Designing a nanobody against a bacterial thioredoxin-like fold domain-containing protein

Target: MIIKILGPGCRNCRNLEKNTREALASLGIDAGIEAVTDYAQIAGYGLMQTPGLVVDGQLVLAGKVPSTEELTTILSSR

Starting nanobody, numbered sequentially like the target: QVQLQESGGGLVQAGGSLRLSCAVSGSIFSIHYMGWYRQAPGKQREFVASIAIDQPDKYRDSVKGRFTISRDNAKNTVYLQMNSLKPEDTAVYYCNALVRGRDSDDFQPFYWGQGTQVTVSS

Modelled complex:
């Protein structure tokens, strides 16, 4: 599992990363998280609003920071 | 509300030139990024060129030396000068922008234009 956080390092980008790390820990998943801060790459995913979450090359959410519990559900279904 | 409008597309013979424009209108505080992407039928949308406040200008390798991105901050407009056009450059060209509103919200929307057709005949 490869996780990417799309965004220029804003507060919501950092919060999404934090909650994603917590969700991975609760699932016992050892996955790397990459921050994608290059605007051209971010736009290439078709992101409509920062931050974005990419799981195994697929954009799964945009423009929000779900709770750790919500992210646990999202990540466990993949 | 922010809107992007592309213009300058059309039909041109190989070796010719076109200049695309992307005008940004609406209530904006600053434009952090402007990019050009293109999509030919049956292909994925691909990056062409970009200009940003805090990142260097970028180009797809296949267009380097032929295409030049520039901006006119007074007009909130970005240009893509396309020289030495080839049939493989035929596509719908889209601009997008990452803007910052007057609100200090951390969410930063991306806006996309409707696209302009570029057709290069052999």
């Amino acid at each position: 599992m490869i996780i990417k956080i799309l965004g220029p390092g804003c507060r919501n980008c950092r919060n999404l990363e934090k909650n994603t790390r917590e969700a991975l820990a609760s699932l016992g998943i050892d996955a790397g998280i990459e921050a994608v801060t290059d605007y051209a790459q971010i736009a290439g995913y078709g992101l409509m609003q920062t931050p974005g979450l990419v799981v195994d090359g697929q954009l799964v959410l945009a423009g929000k920071v779900p709770s750790t519990e919500e992210l646990t559900t999202i990540l466990s279904s993949r | 509300q922010v809107q992007l409008q592309e213009s300058g597309g059309g039909l041109v013979q190989a070796g010719g030139s076109l200049r695309l424009s992307c005008a940004v209108s609406g209530s904006i505080f600053s434009i952090h990024y402007m990019g050009w992407y293109r999509q030919a039928p049956g292909k994925q949308r691909e990056f062409v060129a970009s200009i940003a406040i805090d990142q260097p200008d970028k180009y797809r390798d296949s267009v380097k030396g032929r295409f030049t991105i520039s901006r006119d901050n007074a007009k909130n407009t970005v240009y893509l000068q396309m020289n030495s056009l080839k049939p493989e450059d035929t596509a719908v060209y889209y601009c997008n922008a990452l803007v910052r509103g007057r609100d200090s919200d951390d969410f930063q929307p991306f806006y996309w234009g409707q696209g302009t057709q570029v057709t290069v005949s052999s």

Every structure and binding outcome here is computed rather than measured.

1. Q: Is the Ala52→Ile/Asp106→Ile variant predicted to bind worse than the starting baseline?

A: Yes, worse. Originally, Ala52 in CDR2 rests against target Tyr39, and Asp106 in CDR3 forms a salt bridge with target Arg11. The variant cannot be placed reliably on the target, so its contacts offer no explanation.

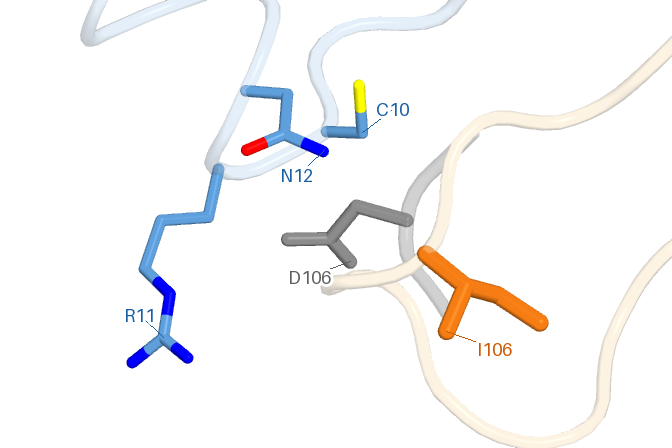
Asp106→Ile is shown near target Cys10, Arg11 and Asn12, with the old side chain gray, the new orange and the target blue. Each close-up shows one of several predicted models, with close polar atoms joined by dashes; a bond that most other predictions lack is treated as absent in the text.

2. Q: Would Asp106→Ala/Gln108→Tyr likely compromise the binder's hold?

A: Unlikely; the predicted hold stays about the same. Ala106 gives up the salt bridge and only grazes target Asn12. Tyr108, also in CDR3, reaches target Pro8 and keeps both backbone hydrogen bonds to target Thr50. The salt bridge may be dispensable, or the new contact may offset its loss.

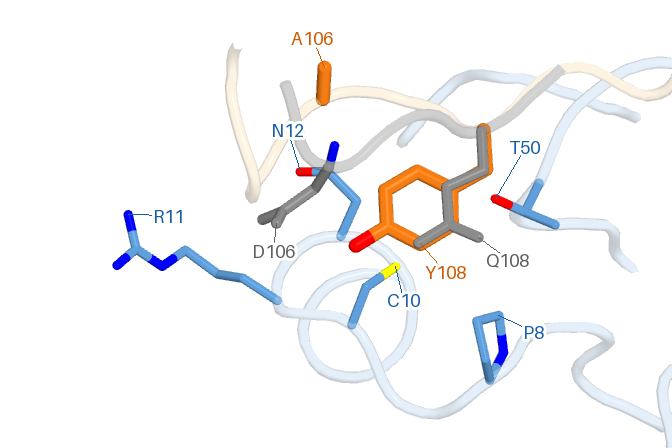
Asp106→Ala/Gln108→Tyr is shown with target Pro8, Arg11, Asn12 and Thr50.

3. Q: Does the Leu98→Phe/Gln108→Asp variant lose predicted affinity?

A: No, it gains, and becomes the baseline. In CDR3, Leu98 meets target Tyr39, while the larger Phe also reaches Pro8 and Thr50. Asp108 preserves the bonds to target Thr50. Binder Asp105 gains a salt bridge to target Arg11, and the backbones of binder 106 and 107 bond to target Asn12 and Gln49, suggesting a better-seated loop.

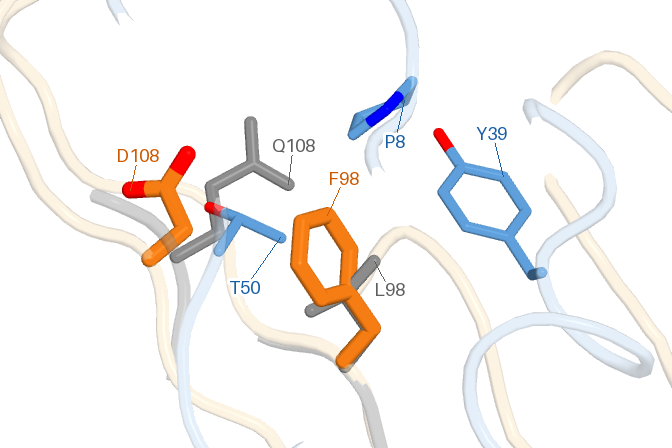
Leu98→Phe/Gln108→Asp is shown with target Pro8, Tyr39 and Thr50.

4. Q: Is His32→Ile/Phe98→Leu expected to increase affinity?

A: Yes, an increase is expected, and both carry forward. In CDR1, His32 only brushes target Tyr39, whereas nonpolar Ile settles against it, plausibly a better match for the ring. The restored Leu98 retains target Tyr39 and Thr50 but loses Pro8, so the gain needs no ring at 98.

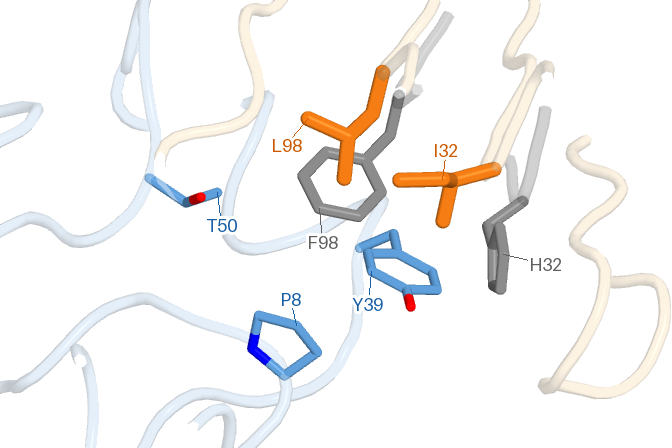
His32→Ile/Phe98→Leu is shown with target Pro8, Tyr39 and Thr50.

5. Q: Is the Ile32→Asn/Phe110→Tyr variant predicted to bind worse?

A: Yes, much worse. Asn32 still meets target Tyr39, but with a polar amide. Phe110 in CDR3 lies against target Ile42, Ala43, Leu47 and Met48; Tyr loses Leu47 while gaining a hydrogen bond to the target's Tyr39 backbone. Both replacements bring polarity to largely nonpolar contacts, which may be the cost.

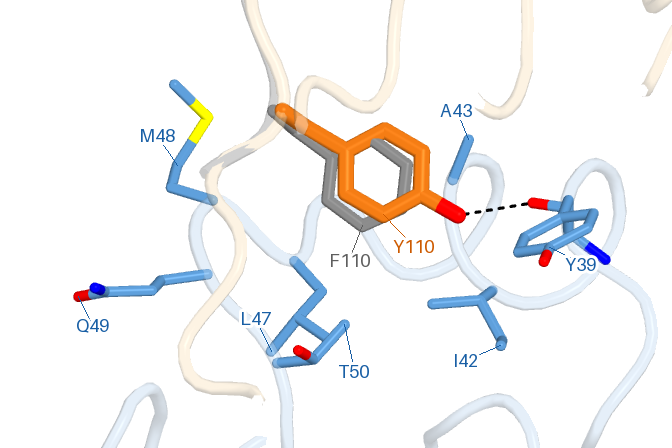
Phe110→Tyr is shown with target Tyr39, Ile42, Ala43, Leu47 and Met48.

6. Q: Would Asp106→Ser/Phe110→Leu likely compromise the hold?

A: Yes, severely, by prediction. In this baseline Asp106 touches target Cys10 and bonds through its backbone to Thr50; Ser merely skims target Asn12. Leu110 keeps the backbone bond to target Met48 but loses close packing with it and Ile42, perhaps underfilling the patch.

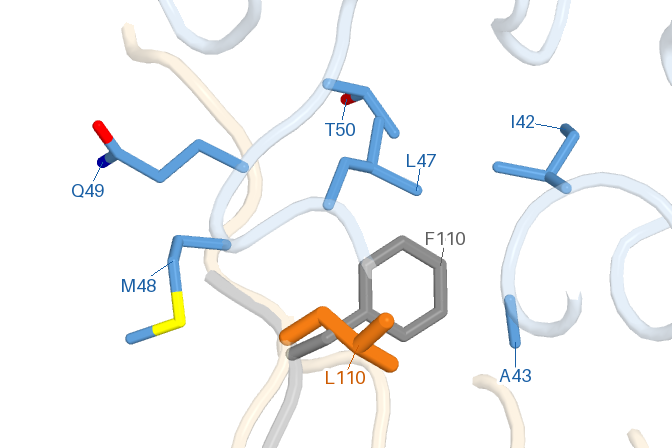
Phe110→Leu is shown with target Ile42, Ala43, Leu47 and Met48.

7. Q: Does the Gly101→Leu/Asp106→Gly variant lose computed affinity?

A: No, it gains greatly and becomes the baseline. Gly106 trades the contacts with target Cys10 and Thr50 for a backbone hydrogen bond to Asn12. Glycine allows backbone angles that other residues resist, which may ease the loop's fit. CDR3 position 101 has no stable target contact before or after, yet Leu could contribute indirectly.

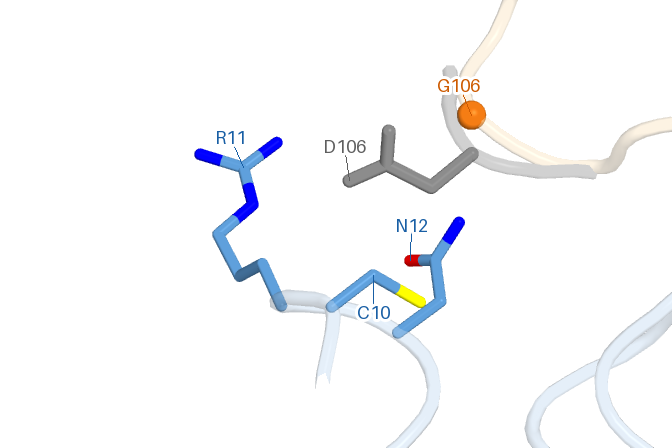
Asp106→Gly is shown with target Cys10, Arg11 and Asn12.

8. Q: Is Ser50→Asn/Phe107→Thr expected to increase affinity?

A: No; a large decrease is expected. Phe107 in CDR3 spans target Asn12, Pro51, Gly63, Lys64 and Val65. Small Thr retains only Gly63 of these, and added contact with target Gln49 apparently cannot replace the ring. CDR2 position 50 remains marginal, lightly touching target Ala40 and now Tyr39.

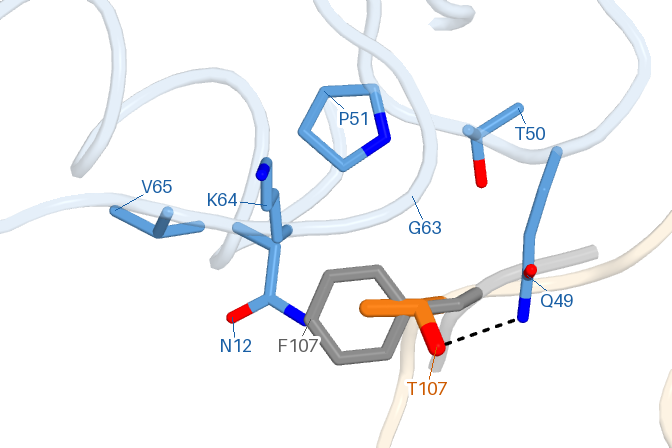
Phe107→Thr is shown with target Asn12, Gln49, Pro51, Gly63, Lys64 and Val65.

9. Q: Is the Ile32→Val/Asp108→Asn variant predicted to bind worse?

A: Yes, worse. Val32 still meets target Tyr39, with one carbon fewer. Asn108 drops the negative charge and keeps only one of two hydrogen bonds to target Thr50. Either conservative change could be responsible.

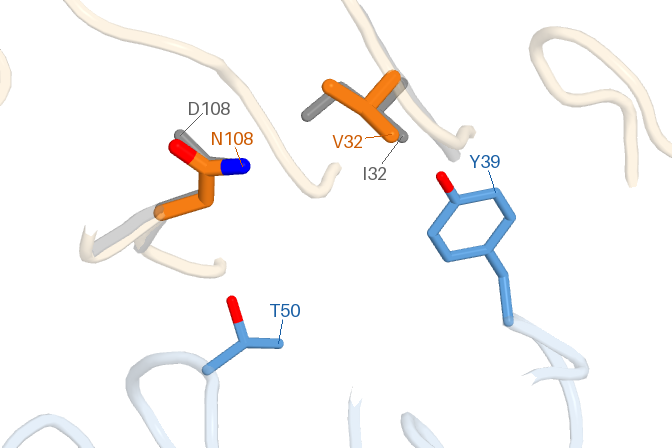
Ile32→Val/Asp108→Asn is shown with target Tyr39 and Thr50.

10. Q: Would Tyr33→Asn/Leu98→Pro likely compromise the hold?

A: Yes, the modelled hold weakens sharply. Tyr33 in CDR1 covers target Tyr39, Ala40 and Ala43, while the shorter Asn makes no lasting contact. Pro98 keeps target Tyr39 but loses Thr50. Binder Ile32 and Ala52 also leave target Tyr39, suggesting that the cluster around this ring loosens.

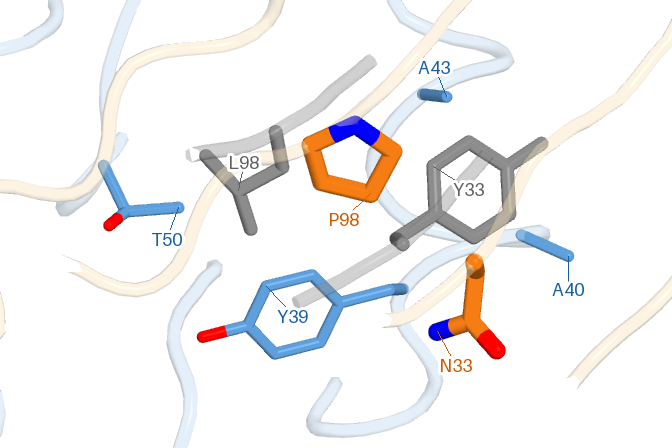
Tyr33→Asn/Leu98→Pro is shown with target Tyr39, Ala40, Ala43 and Thr50.

11. Q: Does the Tyr33→Arg/Phe110→Tyr variant lose predicted affinity?

A: Yes, a great deal. Arg33 reaches target Tyr39 but abandons Ala40 and Ala43, whose methyl groups probably suit a flat ring better than a flexible, charged chain. Tyr110 keeps all of Phe's contacts this time, though its hydroxyl may still carry a cost.

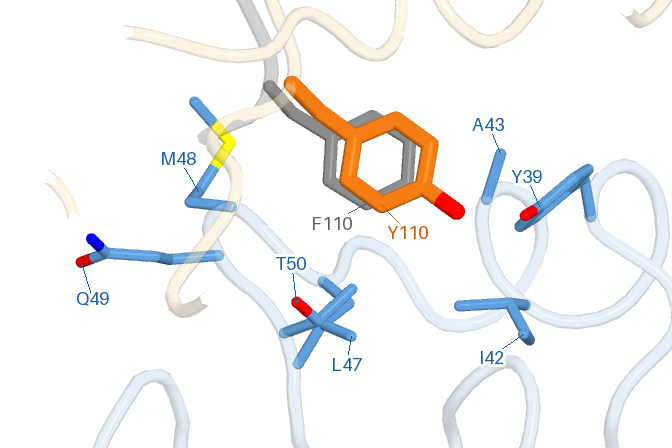
Phe110→Tyr is shown with target Ile42, Ala43, Leu47 and Met48.

12. Q: Is Asp108→His/Pro109→Asn expected to increase affinity?

A: No; a decrease is expected. His108 loses one bond to target Thr50. Pro109 in CDR3 grazes target Met48 and Gln49; Asn hydrogen-bonds to Gln49, but binder Phe107 loses its own bond there. Proline's rigidity may help hold the loop in shape.

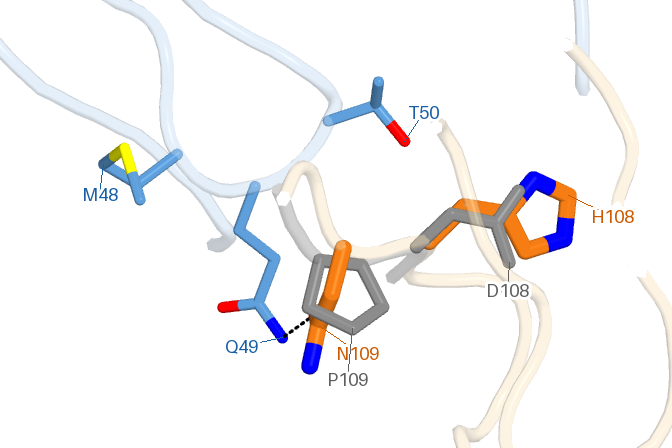
Asp108→His/Pro109→Asn is shown with target Met48, Gln49 and Thr50.

13. Q: Is the Phe107→Tyr/Phe110→Ser variant predicted to bind worse?

A: Yes, worse. Tyr107 preserves the ring's contacts and lies closer to target Gln49. Ser110 holds on to target Met48 but leaves Ile42, Ala43 and Leu47. That vacated nonpolar patch is the likelier cause.

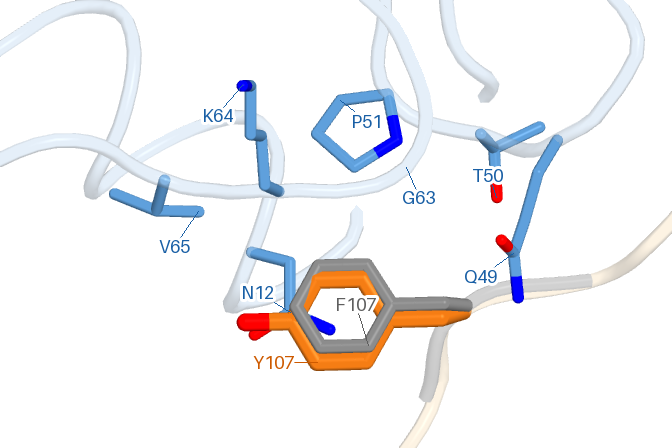
Phe107→Tyr is shown with target Asn12, Gln49, Pro51, Gly63, Lys64 and Val65.

14. Q: Would Pro109→Asn/Phe110→Gln likely compromise the hold?

A: Yes, the prediction is far weaker. Asn109 again bonds to target Gln49 while binder Phe107 loses its bond. Gln110 bonds to the target's Leu47 backbone but, of four packing partners, keeps only Ala43. New hydrogen bonds seem a poor exchange for buried nonpolar surface.

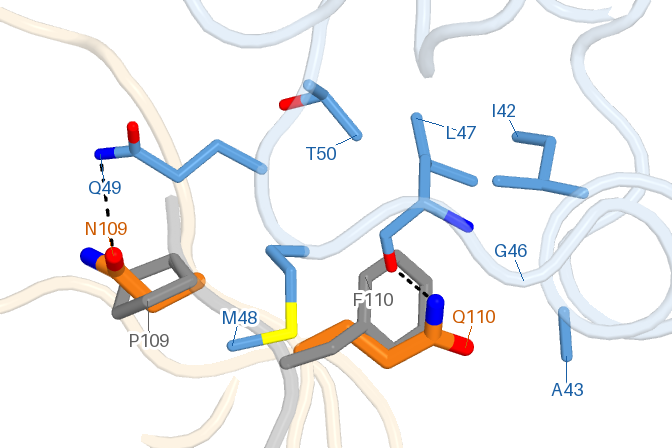
Pro109→Asn/Phe110→Gln is shown with target Ile42, Ala43, Leu47, Met48 and Gln49.

15. Q: Does the Ile32→His/Asp108→Glu variant lose computed affinity?

A: Yes, heavily. His32 still contacts target Tyr39, and Glu108 keeps the charge and both bonds to target Thr50. The contacts do not explain the drop, although undoing Ile32 is consistent with the direction of step 4.

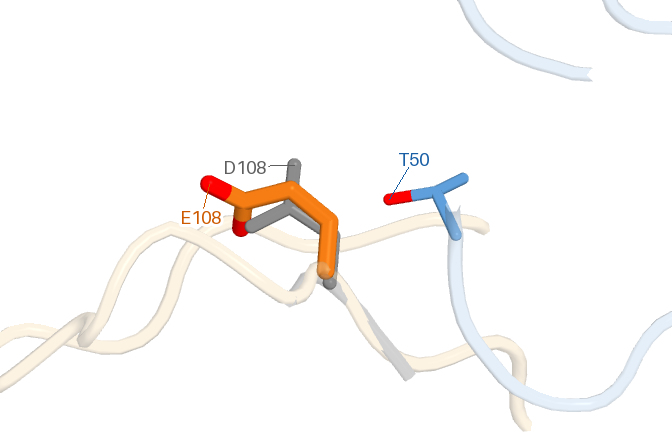
Asp108→Glu is shown with target Thr50.

16. Q: Is Pro109→His/Phe110→Leu expected to increase affinity?

A: No; a decrease is expected. His109 bonds to target Gln49, but binder Phe107 and Asp108 each lose a backbone bond, to target Gln49 and Thr50 respectively. Leu110 again misses target Ile42, suggesting that nonpolar character needs sufficient reach.

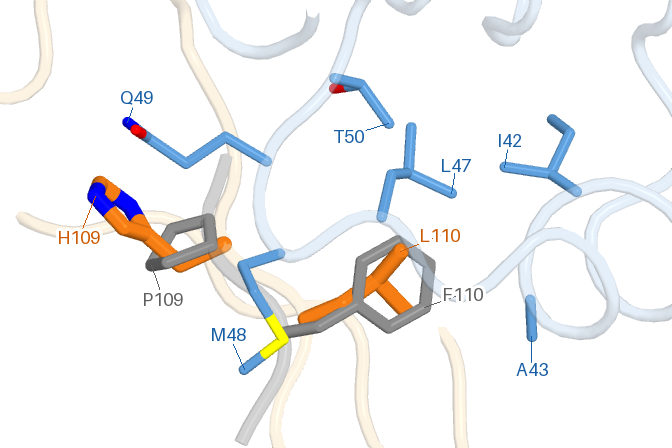
Pro109→His/Phe110→Leu is shown with target Ile42, Leu47, Met48, Gln49 and Thr50.

17. Q: Is the Gln55→Asn/Phe110→Tyr variant predicted to bind worse?

A: Yes, worse. Gln55 in CDR2 hydrogen-bonds to the target backbone at Thr37 and Tyr39. Asn, one carbon shorter, makes neither bond, presumably falling short. Tyr110 repeats step 5, gaining a bond to target Tyr39 and losing Leu47.

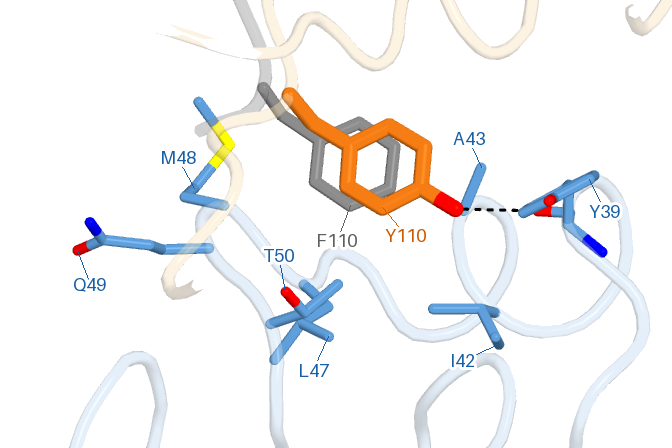
Phe110→Tyr is shown with target Tyr39, Ile42, Ala43, Leu47 and Met48.

18. Q: Would Asp105→Gly/Phe110→Trp likely compromise the hold?

A: Yes, the predicted hold weakens. In CDR3, Asp105 now only brushes target Asn12, while Gly bonds to it through the backbone. Trp110 keeps Phe's contacts and adds target Tyr39, but binder Tyr33 loses target Ala40. Crowding is possible, though the contacts give no clear explanation.

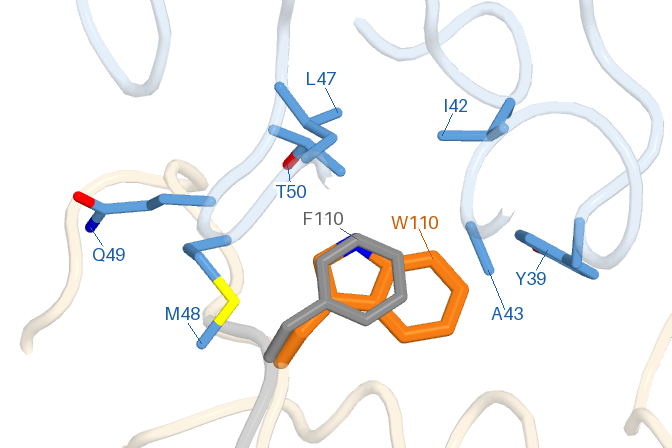
Phe110→Trp is shown with target Tyr39, Ile42, Ala43, Leu47 and Met48.

19. Q: Does the Ala52→Pro/Asp105→Ser variant lose predicted affinity?

A: Yes, affinity falls in the model. Pro52 rests against target Tyr39 as Ala does, and Ser105 stays marginal at target Asn12. These similar contacts leave the loss unexplained; proline might strain CDR2.

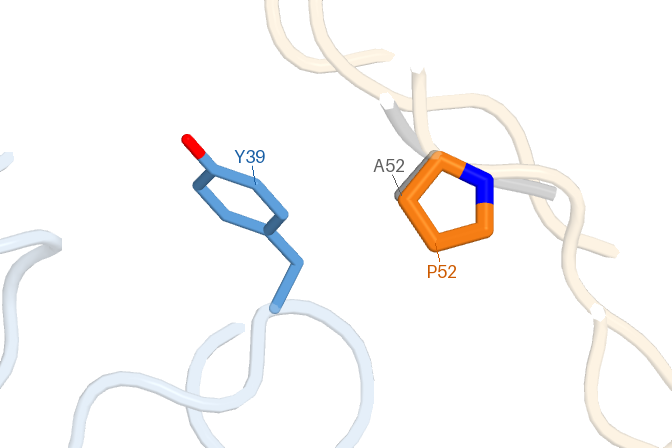
Ala52→Pro is shown with target Tyr39.

The best design comes from step 7 and carries His32→Ile/Gly101→Leu/Asp106→Gly/Gln108→Asp. It is predicted to bind far better than the start, with a confidently modelled interface.

Final nanobody: QVQLQESGGGLVQAGGSLRLSCAVSGSIFSIIYMGWYRQAPGKQREFVASIAIDQPDKYRDSVKGRFTISRDNAKNTVYLQMNSLKPEDTAVYYCNALVRLRDSDGFDPFYWGQGTQVTVSS

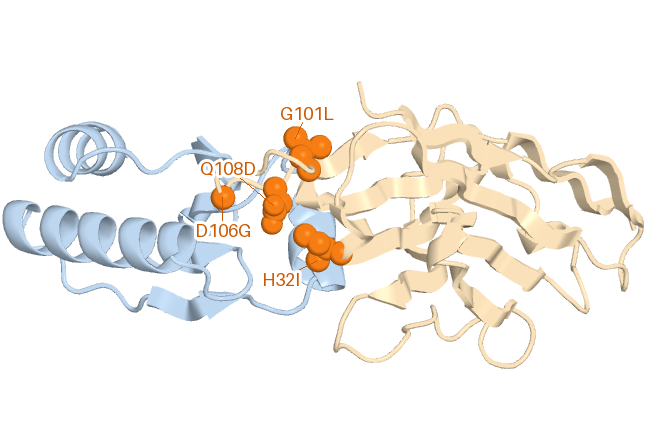
The final complex is shown with the target pale blue, the binder pale orange and side chains that differ from the start as orange spheres.

What does this target want from a binder? Because replacements come in pairs, preferences at single positions are inferences. The predictions favor surrounding target Tyr39 with nonpolar Ile32 and Leu98, aromatic Tyr33 and small Ala52. They also favor Gln55, long enough to reach the target backbone, while binder Lys58 pairs with target Asp38.

In CDR3, they favor an aromatic ring at 107 against target Pro51 and Gly63 to Val65, and Phe110 across target Ile42, Ala43, Leu47 and Met48. Flexible Gly106, short Asp108 and rigid Pro109 accompany a backbone that bonds to target Asn12, Gln49, Thr50 and Met48. Leu101 comes along with no evident contact role.

The predictions argue against shrinking the rings at 33, 107 and 110, making 32 more polar, and trading nonpolar packing or backbone bonds for new side-chain hydrogen bonds. Every variant that replaces Phe110, even with another aromatic, is predicted to bind worse.